Engineer: The target is a RusA family crossover junction endodeoxyribonuclease from Bacillota, possibly just one domain of it: MRNSFFIAMRVPTATHQEHKVSVVHGKPRFYEPPEVKDARQSYMAHLSKYAPREPWQGPIRLEVKFLYRDESLLTEWAWKTTKPDTDNMIKLLKDCMTRTGFWKDDCQVVSEQVEKFYSRDHEGVYIVVRTLA

The starting design is a 78-residue minibinder: DEQIREIDRLIEQIEELMRQPGSEEDKEEFSEVYAQAKEFRPSLGHSSGSDLPSDAETLVSLYASLFVIREERRRRAA

Folding the sequences together gives this model.
């Protein structure tokens, strides 16, 4: 089984690991940056459209391309070699894919490719998710 | 009206690309974006309220999918 799609959204530059801390009643509290909260909402809305009717079983391969818009590019497609780190970015996406029903548990993702690009005209996340034999 | 013309152009462009020789992976991805475009076309303009994704967001997502597939094809060919 296979599904590929693009989510047109602003890709966050802050990640879960960049939690802000505030003090409430003399105790520290962690809270999500607003950019991350907005990305989660966008993921939940868009992923619900593409989730399979039943969670997929067995081993899964996940391929993800994050596109950051940069209108100053001389070429259309360039590697993004700056923050955020791909492992931080993929955590949020996989959490949302679990919640929207692509799989039962993200441990089923046994193979994964994550890439970051600048694109002149496009911003968002391209996803390919497929079952392995 | 403008969105209808855009999706019809997109469908024609995908059909042309699907007729070209290419890898099995390219063909699978083109077929998926094609199916998504064909499913979206009759629903265009009938969205109720402010539900996400909007028709405009969906159309942008379809164009972006095709862009990514074509850039990956170029990268693999280089």
């Amino acid at each position: 089984m296979r599904n590929s799609f693009f989510i047109a959204m602003r890709v966050p530059t802050a990640t879960h690991q960049e939690h802000k801390v505030s003090v409430v009643h003399g105790k520290p509290r962690f809270y999500e940056p607003p950019e991350v909260k907005d990305a989660r909402q966008s993921y939940m809305a868009h992923l619900s459209k593409y989730a399979p009717r039943e969670p997929w079983q067995g081993p899964i391969r996940l391929e993800v391309k994050f596109l950051y818009r940069d209108e100053s590019l001389l070429t259309e497609w360039a590697w993004k070699t700056t923050k955020p780190d791909t492992d931080n970015m993929i955590k949020l996406l996989k959490d949302c894919m679990t919640r929207t029903g692509f799989w039962k548990d993200d441990c089923q993702v046994v193979s994964e490719q994550v890439e970051k690009f600048y694109s002149r005209d496009h911003e968002g996340v391209y996803i390919v998710v497929r079952t392995l034999a | 009206d403008e969105q209808i013309r855009e999706i019809d152009r997109l469908i024609e462009q995908i059909e042309e690309l699907m007729r070209q020789p290419g890898s099995e992976e390219d063909k699978e991805e083109f077929s998926e974006v094609y199916a998504q475009a064909k499913e979206f076309r009759p629903s265009l303009g009938h969205s109720s309220g402010s539900d996400l994704p909007s028709d405009a967001e969906t159309l942008v997502s379809l164009y972006a999918s095709l862009f990514v597939i074509r850039e990956e094809r170029r990268r693999r060919a280089a």

Where does it sit?

Analyst: On a site built around target strand residues Arg2 to Ala8, with Lys65, Leu67 and Tyr126 in other strands, Trp77 and His122 in loops, and His46 and Lys49 in a helix. The binder's second helix brings acidic side chains to target Arg2, while its third covers the hydrophobic patch around target Phe6. All structures and binding changes here are a computational model's predictions, not measurements.

Engineer: Each variant mutates the parent, meaning the best binder so far. Evaluate glutamate 32 to arginine, alanine 64 to leucine and phenylalanine 67 to alanine together.

Analyst: The variant probably underperforms the parent by far, and has no reliable docked structure. In the parent, Glu32 forms a salt bridge with target Arg2 and hydrogen bonds to target Ser4, while Ala64 and Phe67 lie against the hydrophobic patch. Arginine facing arginine could repel, but the mutations cannot be judged separately.

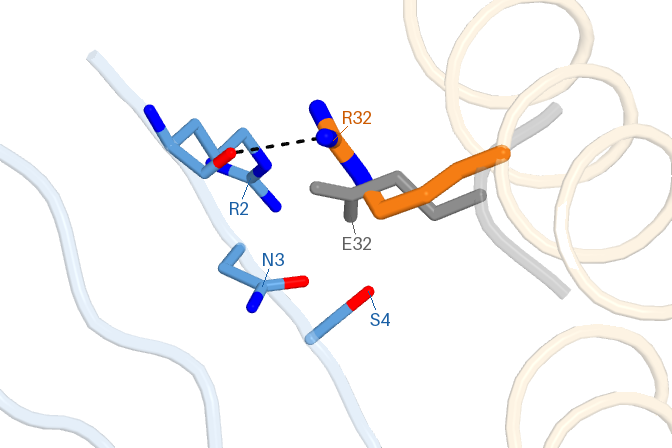
Glutamate 32 to arginine beside target Arg2, Asn3 and Ser4, with the old side chain gray, the new one orange and target residues blue. Throughout, dashed lines are the polar contacts of just the one model drawn; the discussion ignores those that don't recur across predictions.

Engineer: Would glutamate 29 to isoleucine with glutamate 71 to tyrosine be a step backward?

Analyst: Yes, predicted binding worsens. On the second helix, Glu29 pairs with target Arg2 and hydrogen bonds to target Tyr126; isoleucine can do neither and only grazes them. On the third, Tyr71 keeps target Trp77 and adds target Phe117, apparently without compensating.

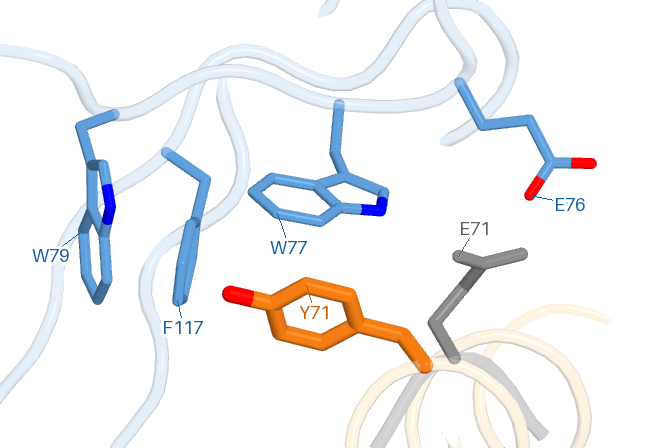
Glutamate 71 to tyrosine near target Glu76, Trp77, Trp79 and Phe117.

Engineer: Is the variant with glutamate 32 to serine, glutamate 57 to asparagine and phenylalanine 67 to leucine a poorer binder?

Analyst: Yes, it is predicted to be much poorer. Ser32 still hydrogen bonds to target Ser4 but has no charge for target Arg2. Leu67 retains only target His122 from phenylalanine's broad footprint. Either loss might outweigh Asn57's new bond to the backbone of target Ala8.

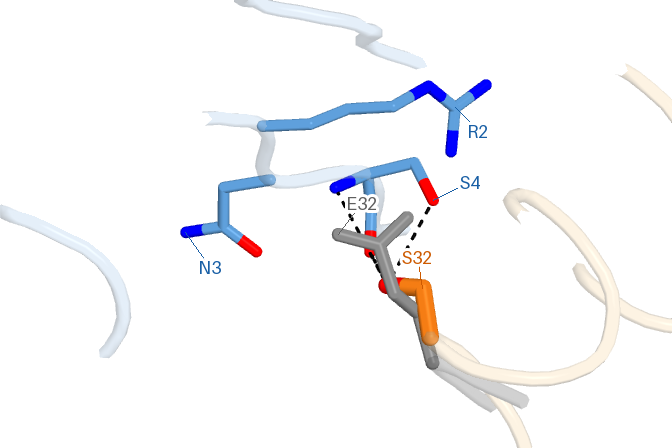
Glutamate 32 to serine beside target Arg2, Asn3 and Ser4.

Engineer: Does glutamate 25 to phenylalanine with glutamate 29 to lysine strengthen binding?

Analyst: No, modelled binding gets far weaker, and the placement becomes uncertain. Replacing Glu25 removes a negative charge near target Glu63, but Lys29 puts a positive one where target Arg2 had an acidic partner, a plausible source of trouble.

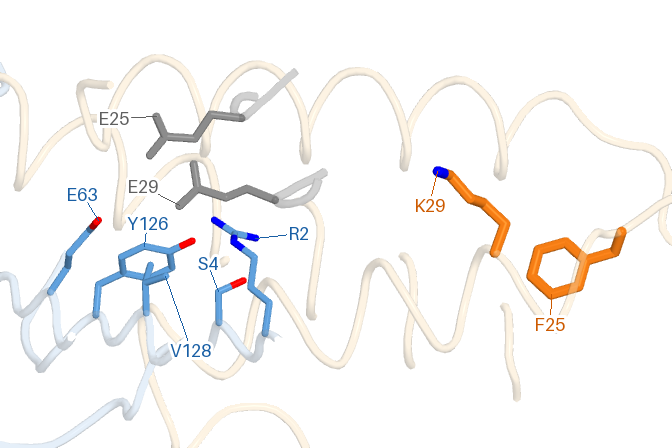
Glutamate 29 to lysine and glutamate 25 to phenylalanine, overlaid on the parent's pose near target Arg2, Glu63 and Tyr126.

Engineer: With leucine 52 to phenylalanine and glutamate 57 to glutamine, does the variant bind more tightly?

Analyst: No, about as tightly, by prediction, so the parent stays. In the binder's loop, Phe52 rests on target Ala45 and His46, where leucine only brushed Ala45. However, binder Pro53 loses target His46, so contact may simply be traded. Position 57 goes from marginal contact to nothing steady.

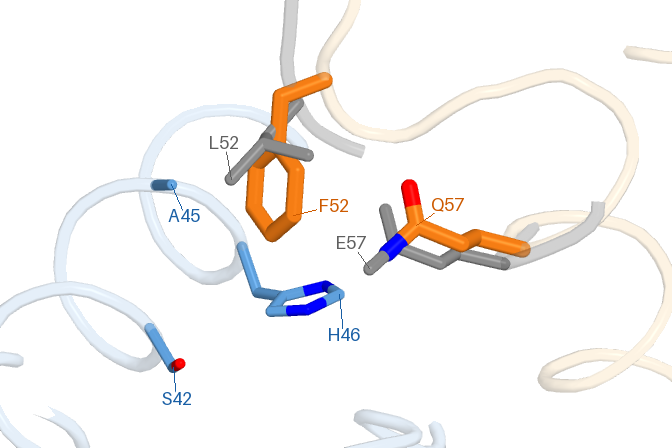
Leucine 52 to phenylalanine and glutamate 57 to glutamine near target Ser42, Ala45 and His46.

Engineer: Evaluate glutamate 29 to arginine, serine 61 to tryptophan and glutamate 72 to methionine.

Analyst: This probably falls far below the parent, with no dependable binding arrangement. The mutations remove the acids paired with target Arg2 and Lys65. Ser61 also hydrogen bonds to the backbone of target Phe6 and Ala8, a close approach that may leave no room for tryptophan.

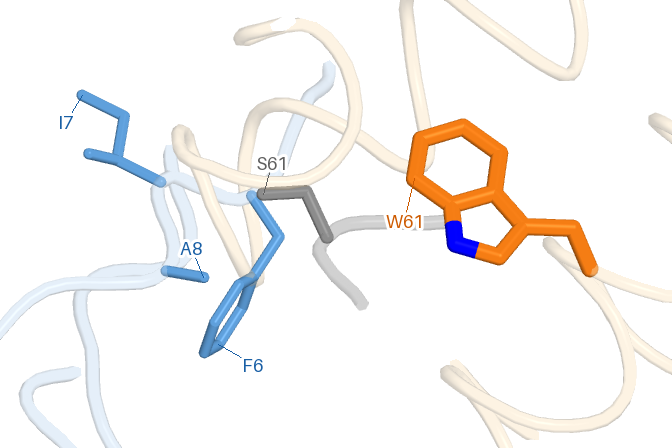
Serine 61 to tryptophan, overlaid on the parent's pose beside target Phe6, Ile7 and Ala8.

Engineer: Would glutamate 29 to isoleucine with glutamate 72 to arginine be a step backward?

Analyst: Yes, computed binding worsens. Ile29 again gives up the polar links to target Arg2 and Tyr126. Arg72 swaps a salt bridge with target Lys65 for one with target Glu63. Both Ile29 variants decline, which casts suspicion on it without isolating it.

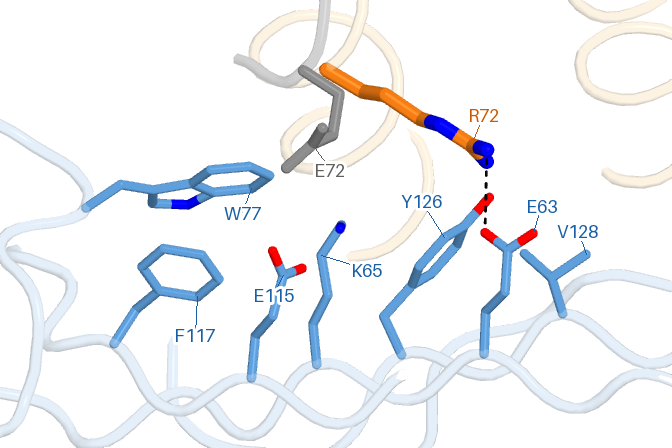
Glutamate 72 to arginine near target Glu63, Lys65 and Glu115.

Engineer: Is the variant with glutamate 25 to alanine and glutamate 71 to arginine a poorer binder?

Analyst: No, it is expected to be equivalent. Ala25 sheds the like-charge approach to target Glu63, and Arg71 adds a salt bridge to target Glu76 while staying on target Trp77. Binder Phe67 and Val68 lose that tryptophan, however, possibly cancelling any gain.

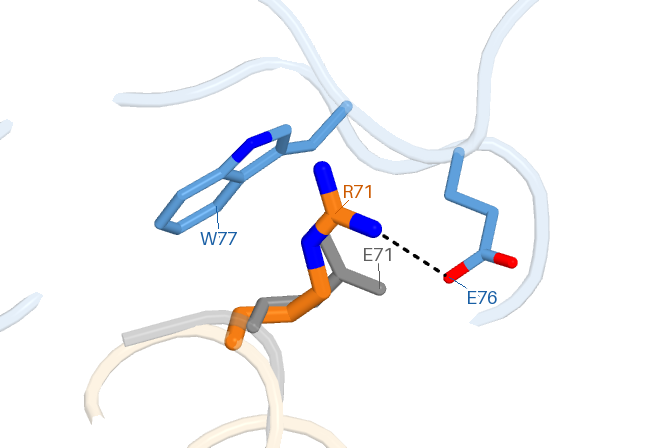
Glutamate 71 to arginine beside target Glu76 and Trp77.

Engineer: Does valine 68 to alanine with arginine 75 to proline strengthen binding?

Analyst: No, predicted binding is far weaker, and no trustworthy complex emerges. Val68 normally nestles among target Phe6, Leu67, Trp77 and Tyr126, where alanine could leave a cavity. Proline removes Arg75's salt bridge to target Glu115 and may disrupt the helix.

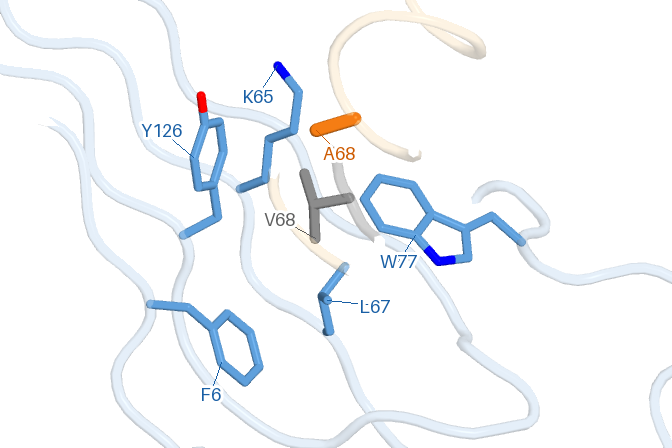
Valine 68 to alanine among target Phe6, Lys65, Leu67, Trp77 and Tyr126.

Engineer: Does the variant with glutamate 32 to aspartate and leucine 52 to threonine bind more tightly?

Analyst: No, just as tightly in the model. Though shorter, Asp32 preserves the salt bridge to target Arg2 and the hydrogen bonds to target Ser4. Thr52 has no steady contact, but leucine had little to lose. The parent is unchanged.

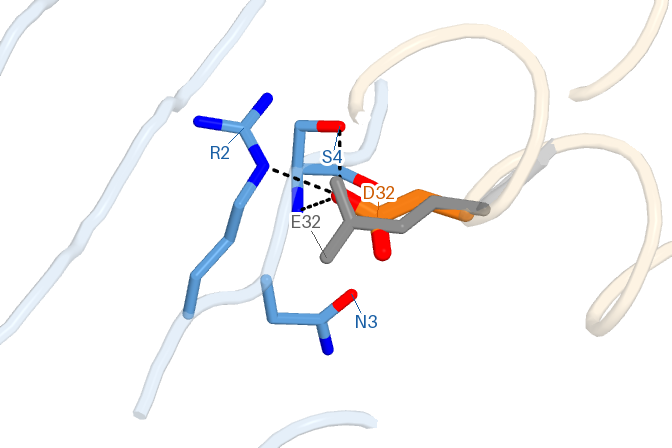
Glutamate 32 to aspartate beside target Arg2, Asn3 and Ser4.

Engineer: Evaluate glutamate 28 to aspartate with glutamate 71 to valine.

Analyst: It probably matches the parent. Asp28 falls short of glutamate's salt bridge with target Arg2, while Val71 still leans on target Trp77 and binder Arg70 picks up target Glu76. The bridge from position 28 seems dispensable here.

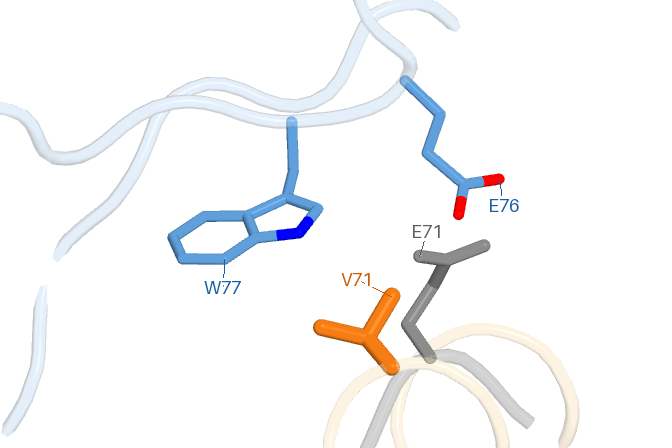
Glutamate 71 to valine beside target Glu76 and Trp77.

Engineer: Would serine 65 to proline, phenylalanine 67 to tryptophan and arginine 75 to methionine be a step backward?

Analyst: Yes, a large predicted one. Trp67 and Met75 find plenty of hydrophobic contact, including target Trp77, but the bridge to target Glu115 goes. Pro65 loses serine's bond to the backbone of target Phe6 and may distort the third helix. The second helix also loses hydrogen bonds to target Ser4, suggesting a wider disturbance.

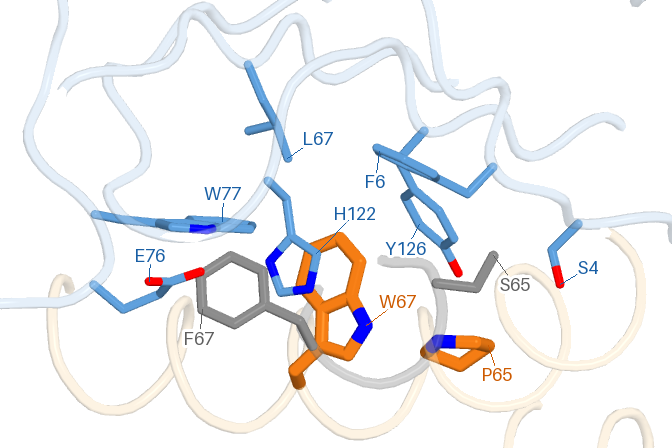
Phenylalanine 67 to tryptophan and serine 65 to proline near target Phe6, Leu67, Trp77 and Tyr126.

Engineer: Is the variant with glutamate 32 to aspartate and serine 61 to asparagine a poorer binder?

Analyst: No, it is predicted to be better, and becomes the parent. Asp32 keeps its links to target Arg2 and Ser4, Asn61 keeps the backbone bonds to target Phe6 and Ala8, and binder Glu28 gains a backbone hydrogen bond with target Arg2. Asp32 brought no gain alongside Thr52, hinting at Asn61 or the pairing, but such similar contacts leave the cause unclear.

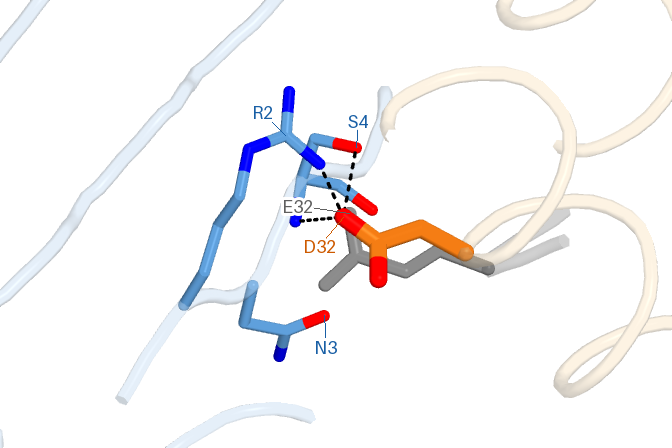
Glutamate 32 to aspartate with target Arg2, Asn3 and Ser4.

Engineer: On that parent, do glutamate 29 to asparagine, glutamine 36 to valine and glutamate 57 to valine strengthen binding?

Analyst: No, it is expected to weaken sharply. Asn29 reduces the salt bridge with target Arg2 to a hydrogen bond, Val36 abandons glutamine's bonds to target Asn3 and Ser4, and Val57 merely skims target His46. Binder Asp32 also loses the backbone of target Ser4, so the polar network seems to loosen as a whole.

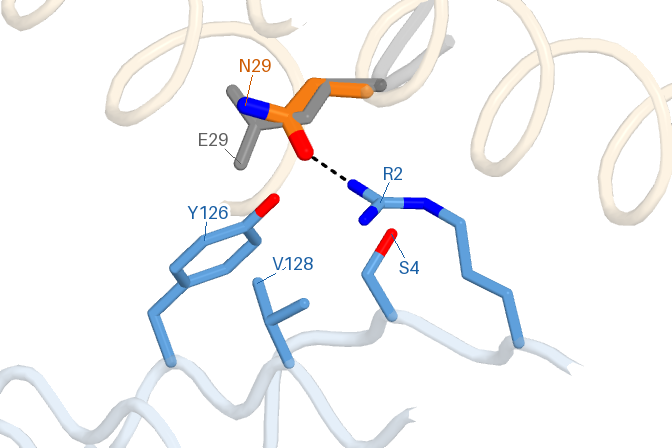
Glutamate 29 to asparagine near target Arg2, Ser4 and Tyr126.

Engineer: With asparagine 61 to tyrosine, glutamate 71 to leucine and arginine 75 to isoleucine, does the variant bind more tightly?

Analyst: No, far less tightly by prediction, and its position is unresolved. The parent's Glu71 and Arg75 touch target Trp77 and Trp79, respectively. Tyr61, like tryptophan earlier, may be too bulky against the target strand, although neither ring appears as a lone mutation.

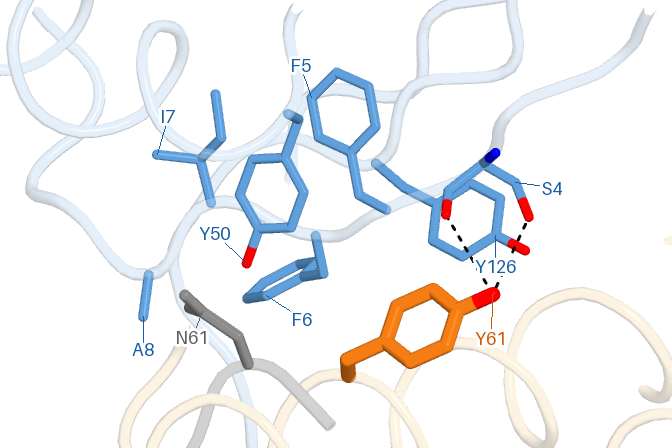
Asparagine 61 to tyrosine near target Phe6, Ile7, Ala8 and Tyr50.

Engineer: Evaluate aspartate 32 to glutamine with alanine 64 to glutamine.

Analyst: It probably underperforms the parent badly. Gln32 hydrogen bonds to target Asn3 but forfeits the Arg2 bridge and Ser4 bonds. Gln64 still touches target Phe6 and His122, yet binder Phe67 loses target Leu67 and Ser119. Lost charge and crowding could both contribute.

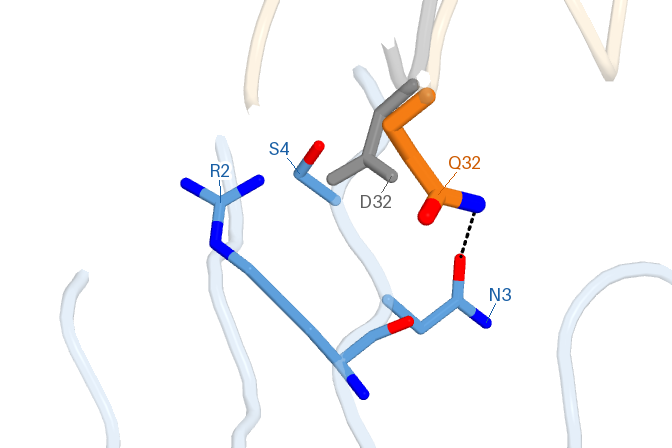
Aspartate 32 to glutamine beside target Arg2, Asn3 and Ser4.

Engineer: Would leucine 52 to methionine, phenylalanine 67 to tyrosine and valine 68 to leucine be a step backward?

Analyst: Yes, modelled binding worsens greatly. Met52 and Leu68 keep their predecessors' partners. Tyr67 hydrogen bonds to target Glu76 but leaves target Leu67 and Trp77, and binder Glu72 loses contacts with target Lys65 and Trp77. The added bulk may unseat the third helix.

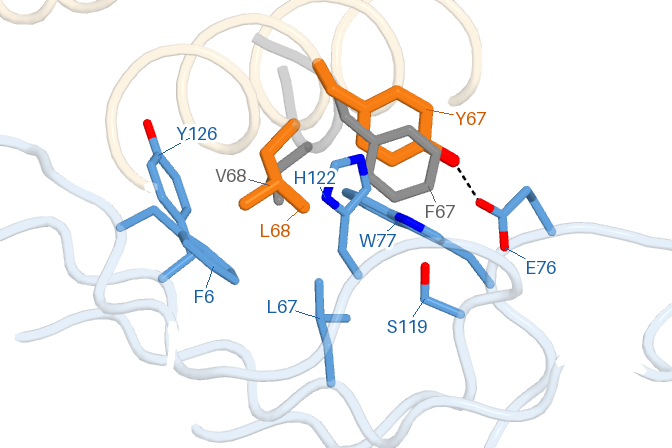
Phenylalanine 67 to tyrosine and valine 68 to leucine near target Phe6, Leu67, Glu76 and Trp77.

Engineer: Is the variant with valine 68 to methionine, isoleucine 69 to valine and glutamate 71 to aspartate a poorer binder?

Analyst: Yes, it is predicted to be poorer. Met68 extends to target Lys65, Asp71 adds a hydrogen bond to target Trp77, and position 69 remains marginal. Elsewhere, binder Glu28 and Glu29 lose links to target Arg2, so local gains may come at the cost of overall fit.

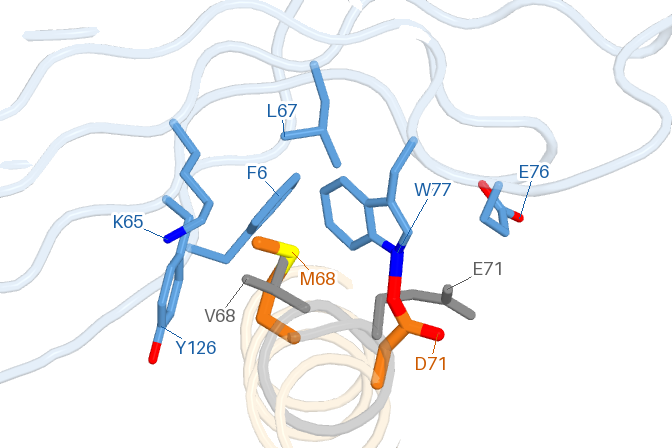
Valine 68 to methionine and glutamate 71 to aspartate near target Phe6, Lys65, Trp77 and Tyr126.

Engineer: Do alanine 64 to glycine, serine 65 to alanine and phenylalanine 67 to alanine strengthen binding?

Analyst: Yes, predicted binding strengthens, and all three carry forward. Gly64 hardly reaches target Phe6 and His122, Ala65 drops a backbone hydrogen bond to target Phe6, and Ala67 keeps only target His122. Binder Glu29 trades target Arg2 for Tyr126, and binder Gln36 gains target Tyr50. Smaller side chains might let the helices settle better, but the contacts do not establish that. Ala67 also appears in the failed variant with Arg32 and Leu64, so context matters.

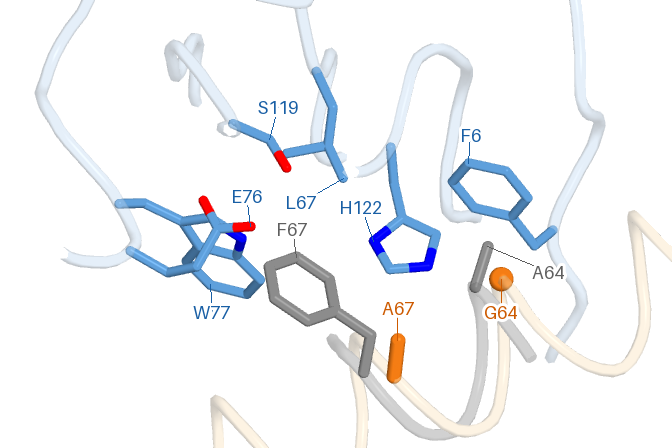
Phenylalanine 67 to alanine and alanine 64 to glycine near target Phe6, Leu67, Trp77 and His122.

Engineer: Which design is best overall?

Analyst: That last variant, combining Asp32, Asn61, Gly64, Ala65 and Ala67. It has a confidently modelled interface and is predicted to bind better than the start: DEQIREIDRLIEQIEELMRQPGSEEDKEEFSDVYAQAKEFRPSLGHSSGSDLPSDAETLVNLYGALAVIREERRRRAA

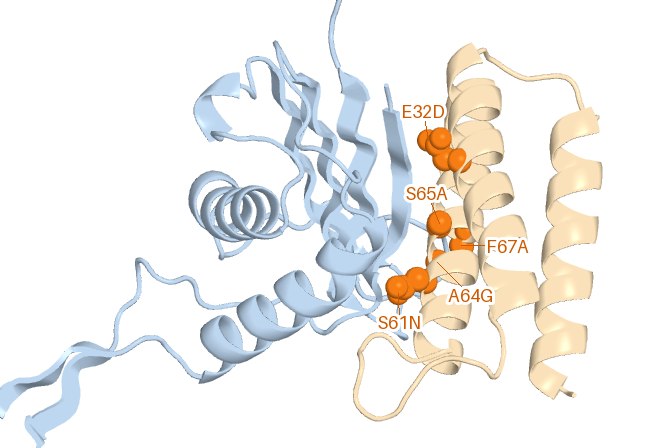
The final complex, with the target pale blue, the binder pale orange and side chains that differ from the start as orange spheres.

Engineer: What does this target want from a binder?

Analyst: The predictions favor a polar second helix: aspartate or glutamate at 32 for target Arg2 and Ser4, glutamate at 29 near target Arg2 and Tyr126, and glutamine at 36 for the target strand. On the third helix, they favor compact, polar asparagine at 61, valine at 68 against target Phe6, Trp77 and Tyr126, glutamate at 72 for target Lys65, and arginine at 75. Small residues at 64, 65 and 67 work as a set, while 25, 28, 52, 57 and 71 tolerate some changes.

With the caveat that mutations always come in groups, the predictions argue against neutral or positive residues at 29 and 32, aromatic rings at 61, extra bulk at 64, 67 or 68, and proline in the third helix.